# Minibinder variants against a pyridoxamine 5'-phosphate oxidase family protein

The target is a pyridoxamine 5'-phosphate oxidase family protein from Paenibacillaceae.

Target sequence: MGKFLTELNEELIKFIHNQHMFFTATAPSDNGRINLSPKGYDCLKIENNQSIIYMDYAGSGNETANHLKDNKKITLMWNSFDQKPLILRIYGYGEVFEKHTETYANLLQNHFPEIDPKSARQVFKIKIEAVQTSCGFGVPIMDYIGDRDTLMKWTKNKTSQGILDEYIEKHGTRLDEKFPLNK

Starting binder: MEEREYRGYIVRPYPYPGGWVKVKLYDANDPNPYRRREVVLVKLPTNEMPTKEEAMEVGRRALDELLARQ

The predicted pose of the binder on its target:
Amino acid sequence: MGKFLTELNEELIKFIHNQHMFFTATAPSDNGRINLSPKGYDCLKIENNQSIIYMDYAGSGNETANHLKDNKKITLMWNSFDQKPLILRIYGYGEVFEKHTETYANLLQNHFPEIDPKSARQVFKIKIEAVQTSCGFGVPIMDYIGDRDTLMKWTKNKTSQGILDEYIEKHGTRLDEKFPLNK
Amino acid sequence: MEEREYRGYIVRPYPYPGGWVKVKLYDANDPNPYRRREVVLVKLPTNEMPTKEEAMEVGRRALDELLARQ
């Protein structure tokens, strides 16, 4: 049976902690492409029942941050792959805290003490507007084998070479600016 | 990593707000060093963020408990 809530509870927090990945969905303010991104590792922390902190690593695109700056709207989704089916969606409003700001440093220190603050790109703080569950009966059962090490090795290499920030800056262009829809 | 090896396993603890610790356990002798043997989620009797040292201690206890059942 699906539920609609205005905040998380301990059962749903436990569910989130047990997942190995989640998805983010955002969209620009005008006509543009919807962004859907899979996220792994332990990059998301639940600050309280109405607030999520999500630390973002560098990548070849930056659509989530670009769209949050437009309208702040974000949907997060988890789905069970184990014996107990569940789909969990969180609808929220996210703020972007860029690298080298005091807020970024404080959020990382407080929520991600295990992470080198030089190695992240930005931090999102998400205020939860609504939480929705659904049955998820159609999602298959899968065994979790393990995490890839590719992103962590790449990130460490760029950080140790002192070029991660340059990479982040060069890869911030909106997808729709690079590849306009009507062309 | 030898500093994280304990009783033949690699123990990776991850602290979370609200007193949670997620522990990932890997068999140090598995031919696939990235294969996770078990993930254990532990709630401590505090709502404060666990320190790295507290989380590691939770991780070692989780492995001890797992091995005791086998």
């Amino acid at each position: 049976m699906g539920k609609f809530l205005t905040e998380l509870n301990e059962e749903l927090i436990k569910f989130i902690h047990n997942q190995h990945m989640f998805f983010t969905a955002t969209a620009p303010s005008d006509n543009g492409r919807i962004n859907l991104s899979p996220k792994g590792y332990d990059c998301l922390k639940i600050e309280n029942n109405q607030s999520i902190i999500y630390m973002d690593y560098a990548g070849s695109g930056n659509e989530t941050a670009n769209h949050l700056k437009d309208n702040k709207k974000i949907t997060l989704m988890w789905n069970s792959f184990d014996q107990k089916p569940l789909i969990l969606r969180i609808y929220g409003y996210g703020e972007v805290f860029e690298k080298h700001t005091e807020t970024y440093a404080n959020l990382l220190q407080n929520h991600f003490p295990e992470i080198d603050p030089k190695s992240a790109r930005q931090v999102f703080k998400i205020k939860i507007e609504a939480v929705q569950t659904s049955c998820g009966f159609g999602v298959p059962i899968m065994d979790y084998i393990g995490d890839r090490d590719t992103l962590m090795k790449w990130t460490k290499n760029k950080t140790s070479q002192g070029i991660l920030d340059e990479y982040i800056e060069k890869h911030g262009t909106r997808l729709d600016e690079k590849f306009p829809l009507n062309k | 990593m030898e500093e994280r090896e304990y009783r033949g396993y690699i123990v990776r603890p991850y602290p979370y707000p609200g007193g949670w610790v997620k522990v990932k356990l890997y068999d140090a002798n598995d031919p696939n060093p990235y294969r996770r043997r078990e993930v254990v989620l532990v709630k401590l009797p505090t709502n404060e963020m666990p320190t790295k040292e507290e989380a590691m201690e939770v991780g070692r206890r989780a492995l001890d408990e797992l091995l005791a059942r086998q």

All structures here are predictions, and the binding outcomes are computed from them rather than measured.

## The binder's sheet and adjoining loops

Q: What happens when the starting binder takes W20K in strand 3 and Y34N in a loop?

A: Predicted affinity falls, and the start remains the best design so far. Binder W20 lay against target K14 and H17, while Y34 hydrogen-bonded to target D149. The candidate cannot be placed reliably. Lysine may be unwelcome beside target K14, but the mutations' effects cannot be separated.

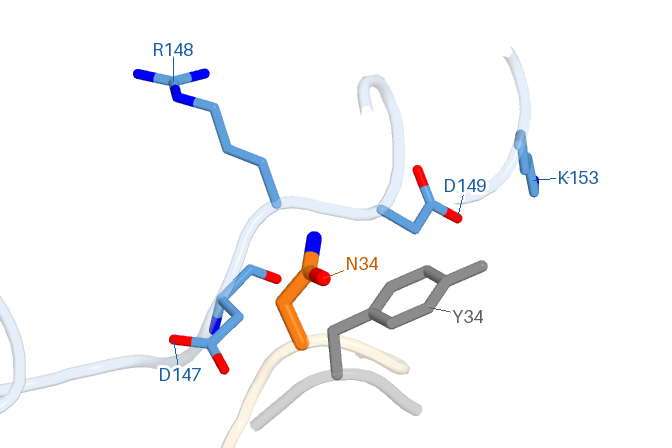
Y34N overlaid on the earlier pose, with the old side chain gray, the new one orange, and target D147, R148, D149 and K153 blue. The close-ups each come from a single predicted structure, whose polar contacts are dashed; the description keeps to bonds found in a majority of the models.

Q: How does Y16H, in strand 2, compare with the start?

A: Predicted affinity rises sharply, making this the best design so far. Histidine keeps tyrosine's contacts with target H17 and K45 but gives up those with D42, including a hydrogen bond. Binder P17 now reaches target I46 and E47, and binder Y14 reaches E114, suggesting that the smaller ring lets the strand settle better.

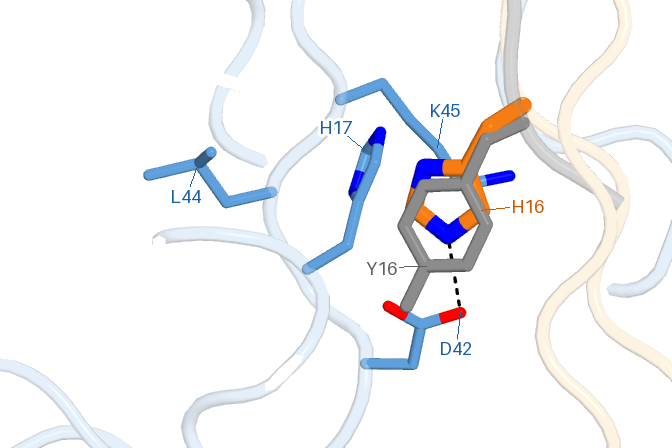
Y16H beside target H17, D42, L44 and K45.

Q: What comes of adding P13N and P17R, both in strand 2?

A: The pair lowers predicted affinity and is dropped. Position 13 has no stable target contact either way. Arginine hydrogen-bonds to target H111 but abandons proline's packing against K45, I46 and E47, and binder M49 loses target P113. The lost packing may outweigh the new bond.

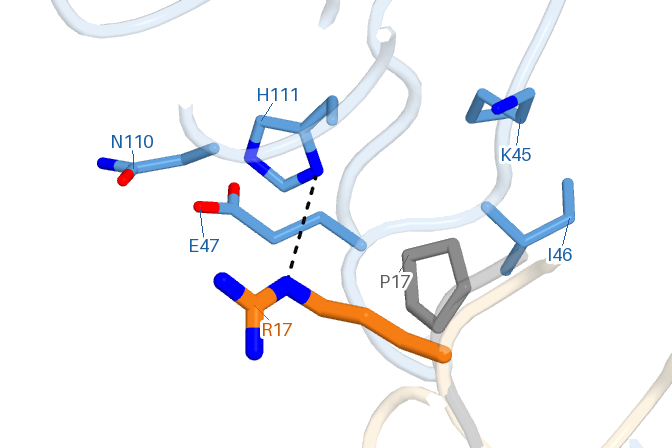
P17R with target K45, I46, E47, N110 and H111.

Q: How do the loop mutations Y34F and R36H fare?

A: Predicted affinity holds about level, and neither is kept. The old residues only grazed the target. Phenylalanine now rests on target R148 and D149, while histidine meets Y144 and G146 and forms a backbone hydrogen bond with I145. These added contacts bring no evident benefit.

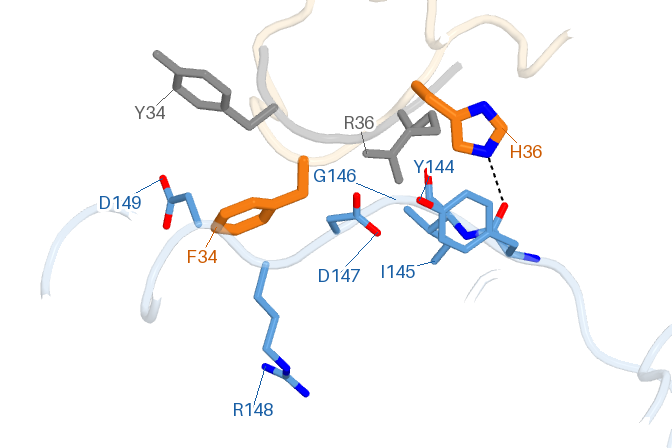
R36H and Y34F along target Y144 through D149.

Q: What is the effect of Y14Q in strand 2 with K52E in helix 1?

A: Predicted affinity falls steeply. Binder Y14 lay against target D42 and E114, whereas glutamine hydrogen-bonds to the D42 backbone. Binder E52 brings a negative charge close to target E114, and binder M49 loses P113. Repulsion and lost packing could both contribute.

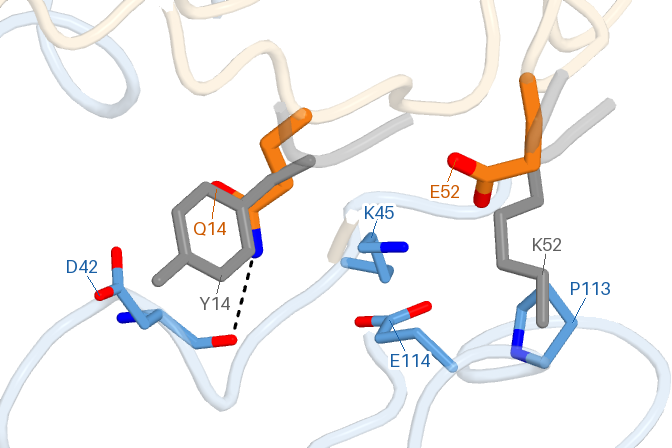
Y14Q and K52E near target D42, K45, P113 and E114.

Q: What does W20V do in strand 3?

A: It causes a large fall in predicted affinity. Tryptophan covered I13, K14 and H17 on a target helix, and with valine no dependable binding arrangement emerges. A short, branched side chain probably cannot replace that broad ring, even though it is hydrophobic.

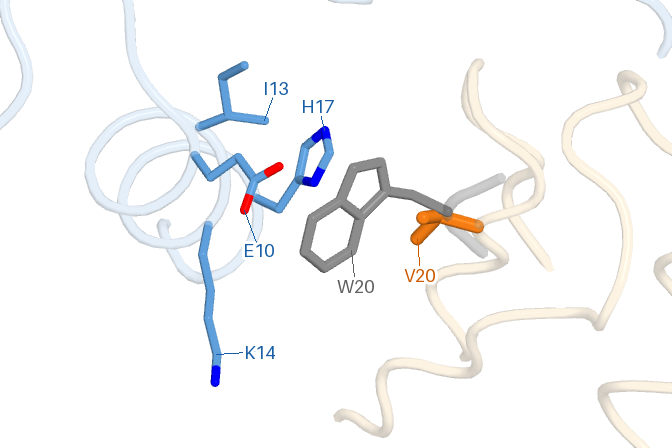
W20V facing target E10, I13, K14 and H17.

Q: How does a candidate with Y14F in strand 2 and M49F in a loop compare?

A: Its predicted affinity is far lower. Binder Y14 touched target D42 and E114, and M49 touched H111 and P113, but the new complex is too uncertain to interpret. A rigid ring may fit poorly where methionine could flex, though losing the tyrosine hydroxyl could also matter.

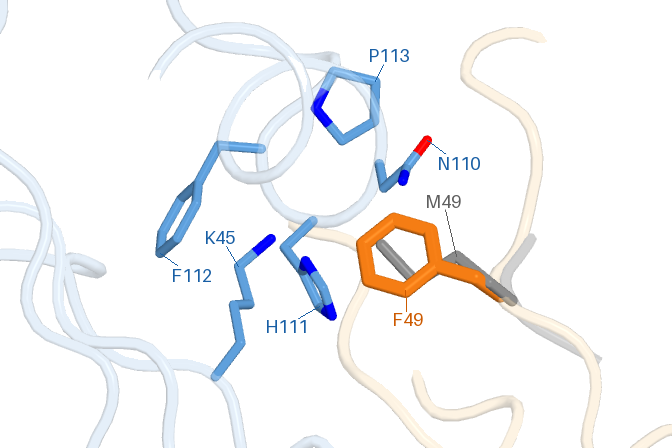
M49F overlaid on the earlier pose, with target K45, N110, H111, F112 and P113.

Q: What follows from the loop mutation R36L?

A: Predicted affinity is essentially unchanged, so arginine stays. Where arginine brushed the target, leucine lies against Y144 and G146 and makes a backbone hydrogen bond with I145. Binder Y34 also gains target R148 and D149. Again, more contact here does not improve the prediction.

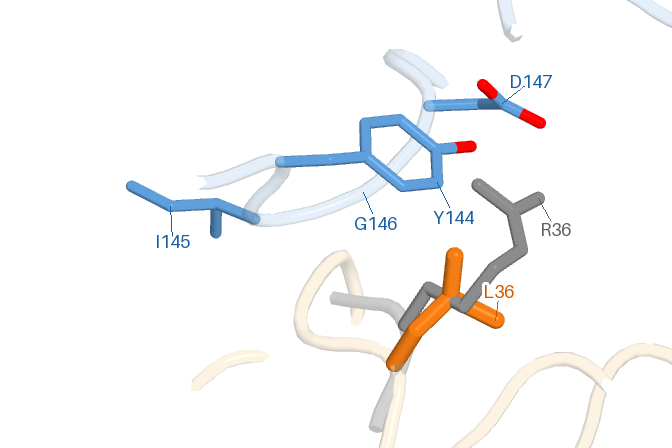
R36L beside target Y144, I145, G146 and D147.

Q: What about H16R in strand 2 together with R35M in a loop?

A: Predicted affinity drops heavily, leaving the Y16H candidate as the best design so far. Binder H16 sat against target H17 and K45, while R35 only skimmed I145. The new placement is unreliable. A long, positive arginine beside target K45 is a plausible cause, though it is not tested alone.

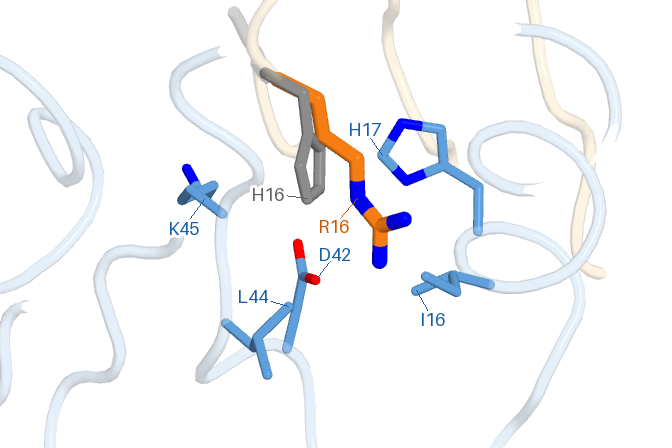
H16R overlaid on the earlier pose, with target I16, H17, D42, L44 and K45.

Q: Where do Y14I in strand 2 and G18L in the following loop lead?

A: Predicted affinity rises, and both are carried forward. Isoleucine keeps contact with target D42 but loses E114. Leucine lightly touches target I13, I46, E47 and N48, where glycine had no lasting contact, and binder Y34 gains R148. These changes do not reveal which mutation helps.

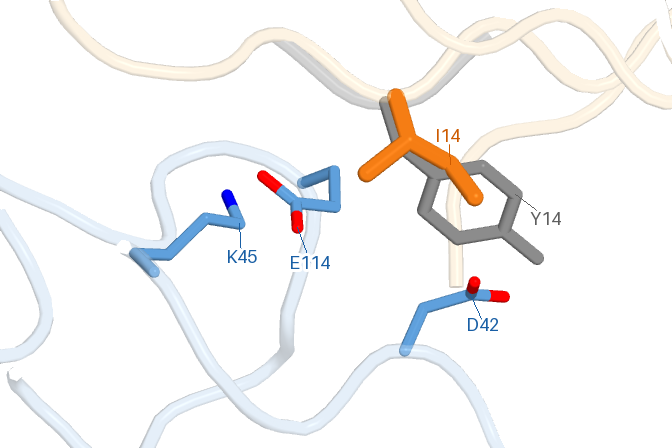
Y14I with target D42, K45 and E114.

## The target loops around Y144 and P113

Q: On this new background, what does the loop mutation Y34F do alone?

A: Predicted affinity hardly moves, and tyrosine is retained. Phenylalanine gives up packing against target R148 and only grazes I145, G146 and D147. Neither that packing nor the hydroxyl appears important.

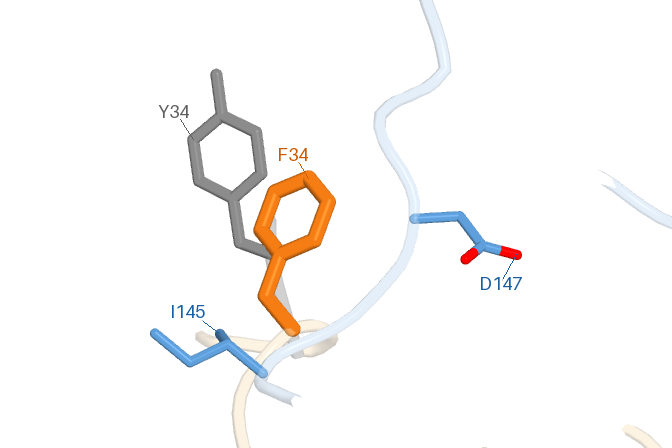
Y34F near target I145 and D147, with the old binder overlaid on the new pose.

Q: How does the binder respond to K52G in helix 1?

A: There is little change in predicted affinity, and the mutation is set aside. Glycine loses lysine's contact with target P113, while binder Y34 shifts from target R148 to D149. Lysine seems to contribute little overall.

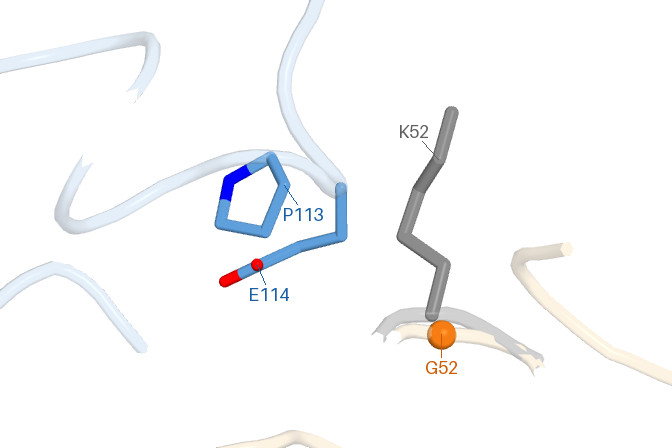
K52G opposite target P113 and E114.

Q: What happens with the loop mutation R35M by itself?

A: Predicted affinity stays about the same, and R35 remains. Both side chains merely skim target I145, and binder Y34 loses R148 without apparent cost. This points toward H16R as the problem in the earlier pair, although the background now differs.

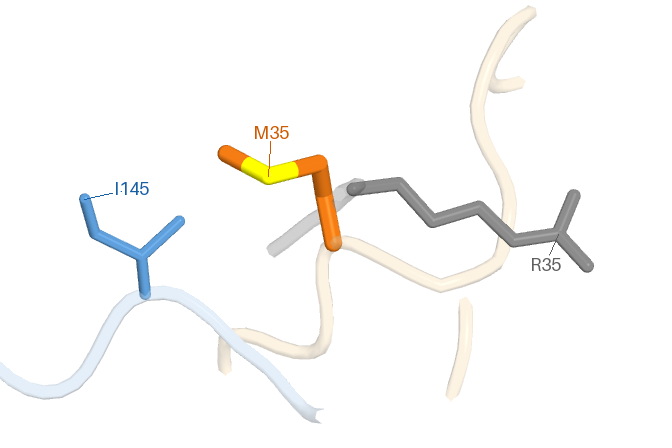
R35M next to target I145.

Q: What results from combining R37P in the loop with K52L in helix 1?

A: Predicted affinity goes up, and this becomes the best design so far. Proline still touches target Y144 but loses arginine's backbone hydrogen bond with I145, a residue that binder R36 now leans on. Leucine covers target E114 as well as P113. Better nonpolar packing there could explain the gain, but neither mutation is isolated.

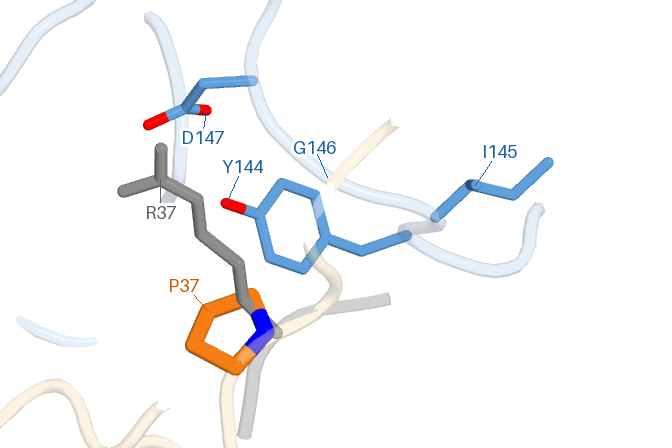
R37P beside target Y144, I145, G146 and D147.

Q: How does the loop mutation M49Y fare?

A: Predicted affinity falls a long way, so methionine stays. Tyrosine keeps contact with target H111 and adds hydrogen bonds to K45 and the H111 backbone, but loses P113. As with the candidate containing M49F, the result suggests that this site suits a flexible chain better than an aromatic ring.

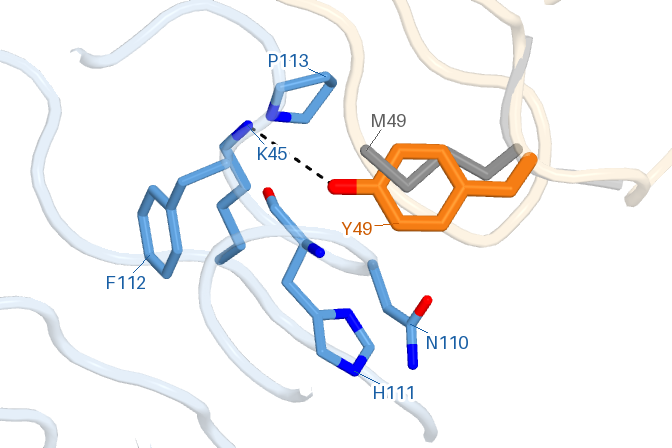
M49Y among target K45, N110, H111, F112 and P113.

Q: What does the loop mutation P37S change?

A: It raises predicted affinity and is kept. Proline simply rested against target Y144, whereas serine hydrogen-bonds to it and restores the backbone bond with I145. Serine has a hydroxyl and a backbone NH, both absent from proline. Its bonds apparently outweigh binder R36 losing a salt bridge to target D143 and contact with I145.

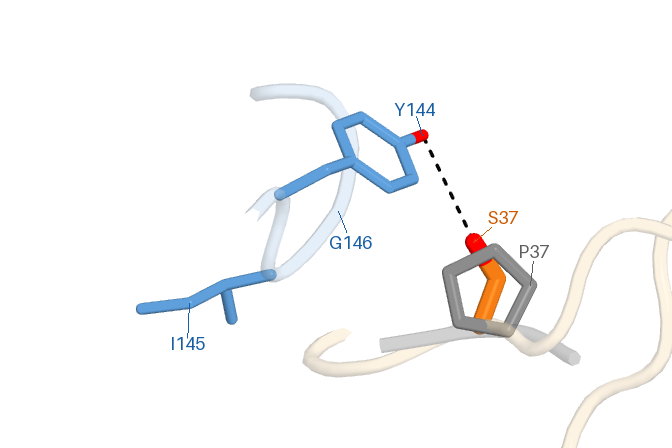
P37S with target Y144, I145 and G146.

Q: What is the outcome of L52H in helix 1?

A: Predicted affinity falls, and leucine is retained. Histidine makes no consistent contact where leucine covered target P113 and E114, and binder K22 loses its hydrogen bond to the target Q19 backbone. A polar ring probably suits the nonpolar face of P113 less well.

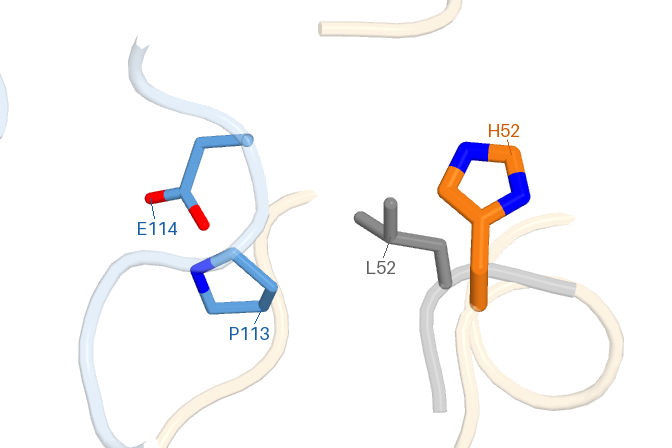
L52H opposite target P113 and E114.

## The interface as a whole

The best design overall carries Y14I, Y16H, G18L, R37S and K52L. Its predicted affinity is far above that of the start, and its interface is modelled with confidence.

Final binder: MEEREYRGYIVRPIPHPLGWVKVKLYDANDPNPYRRSEVVLVKLPTNEMPTLEEAMEVGRRALDELLARQ

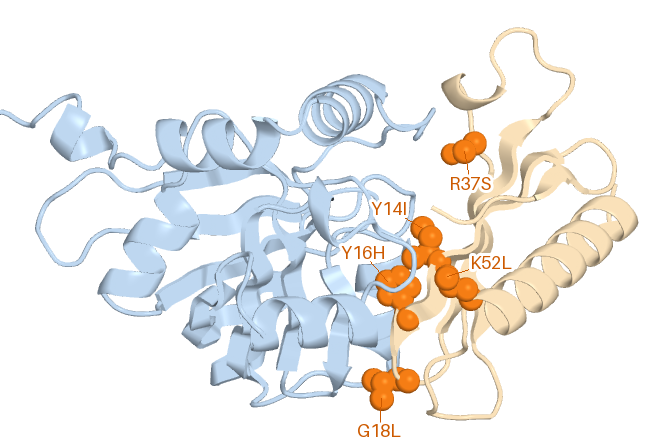
The final complex, with the target pale blue, the binder pale orange, and side chains that differ from the start as orange spheres.

On the binder's sheet, the predictions favor a broad aromatic W20 against the target helix from E10 to H17, a compact H16 against target H17 and K45, and P17 along target K45 to E47. Binder I14 and L18 are supported only as a pair.

Several untested positions complete this face. Binder K22 and K24 form salt bridges with target D42, and K24 also with D147. Binder P15 makes a backbone hydrogen bond to target K45, while V39 and L41 rest on target H20 and H17, respectively.

Around target P113, the predictions favor nonpolar, nonaromatic side chains such as binder M49 and L52. At target Y144 and I145, they prefer binder S37, with its hydrogen bonds, to proline. Binder positions 34 to 36 tolerate several changes without gain.

The predictions argue against shrinking W20, or placing an aromatic ring at 49 or histidine at 52. With less certainty, because these came in pairs, they also disfavor arginine at 16 or 17 and a negative charge beside target E114.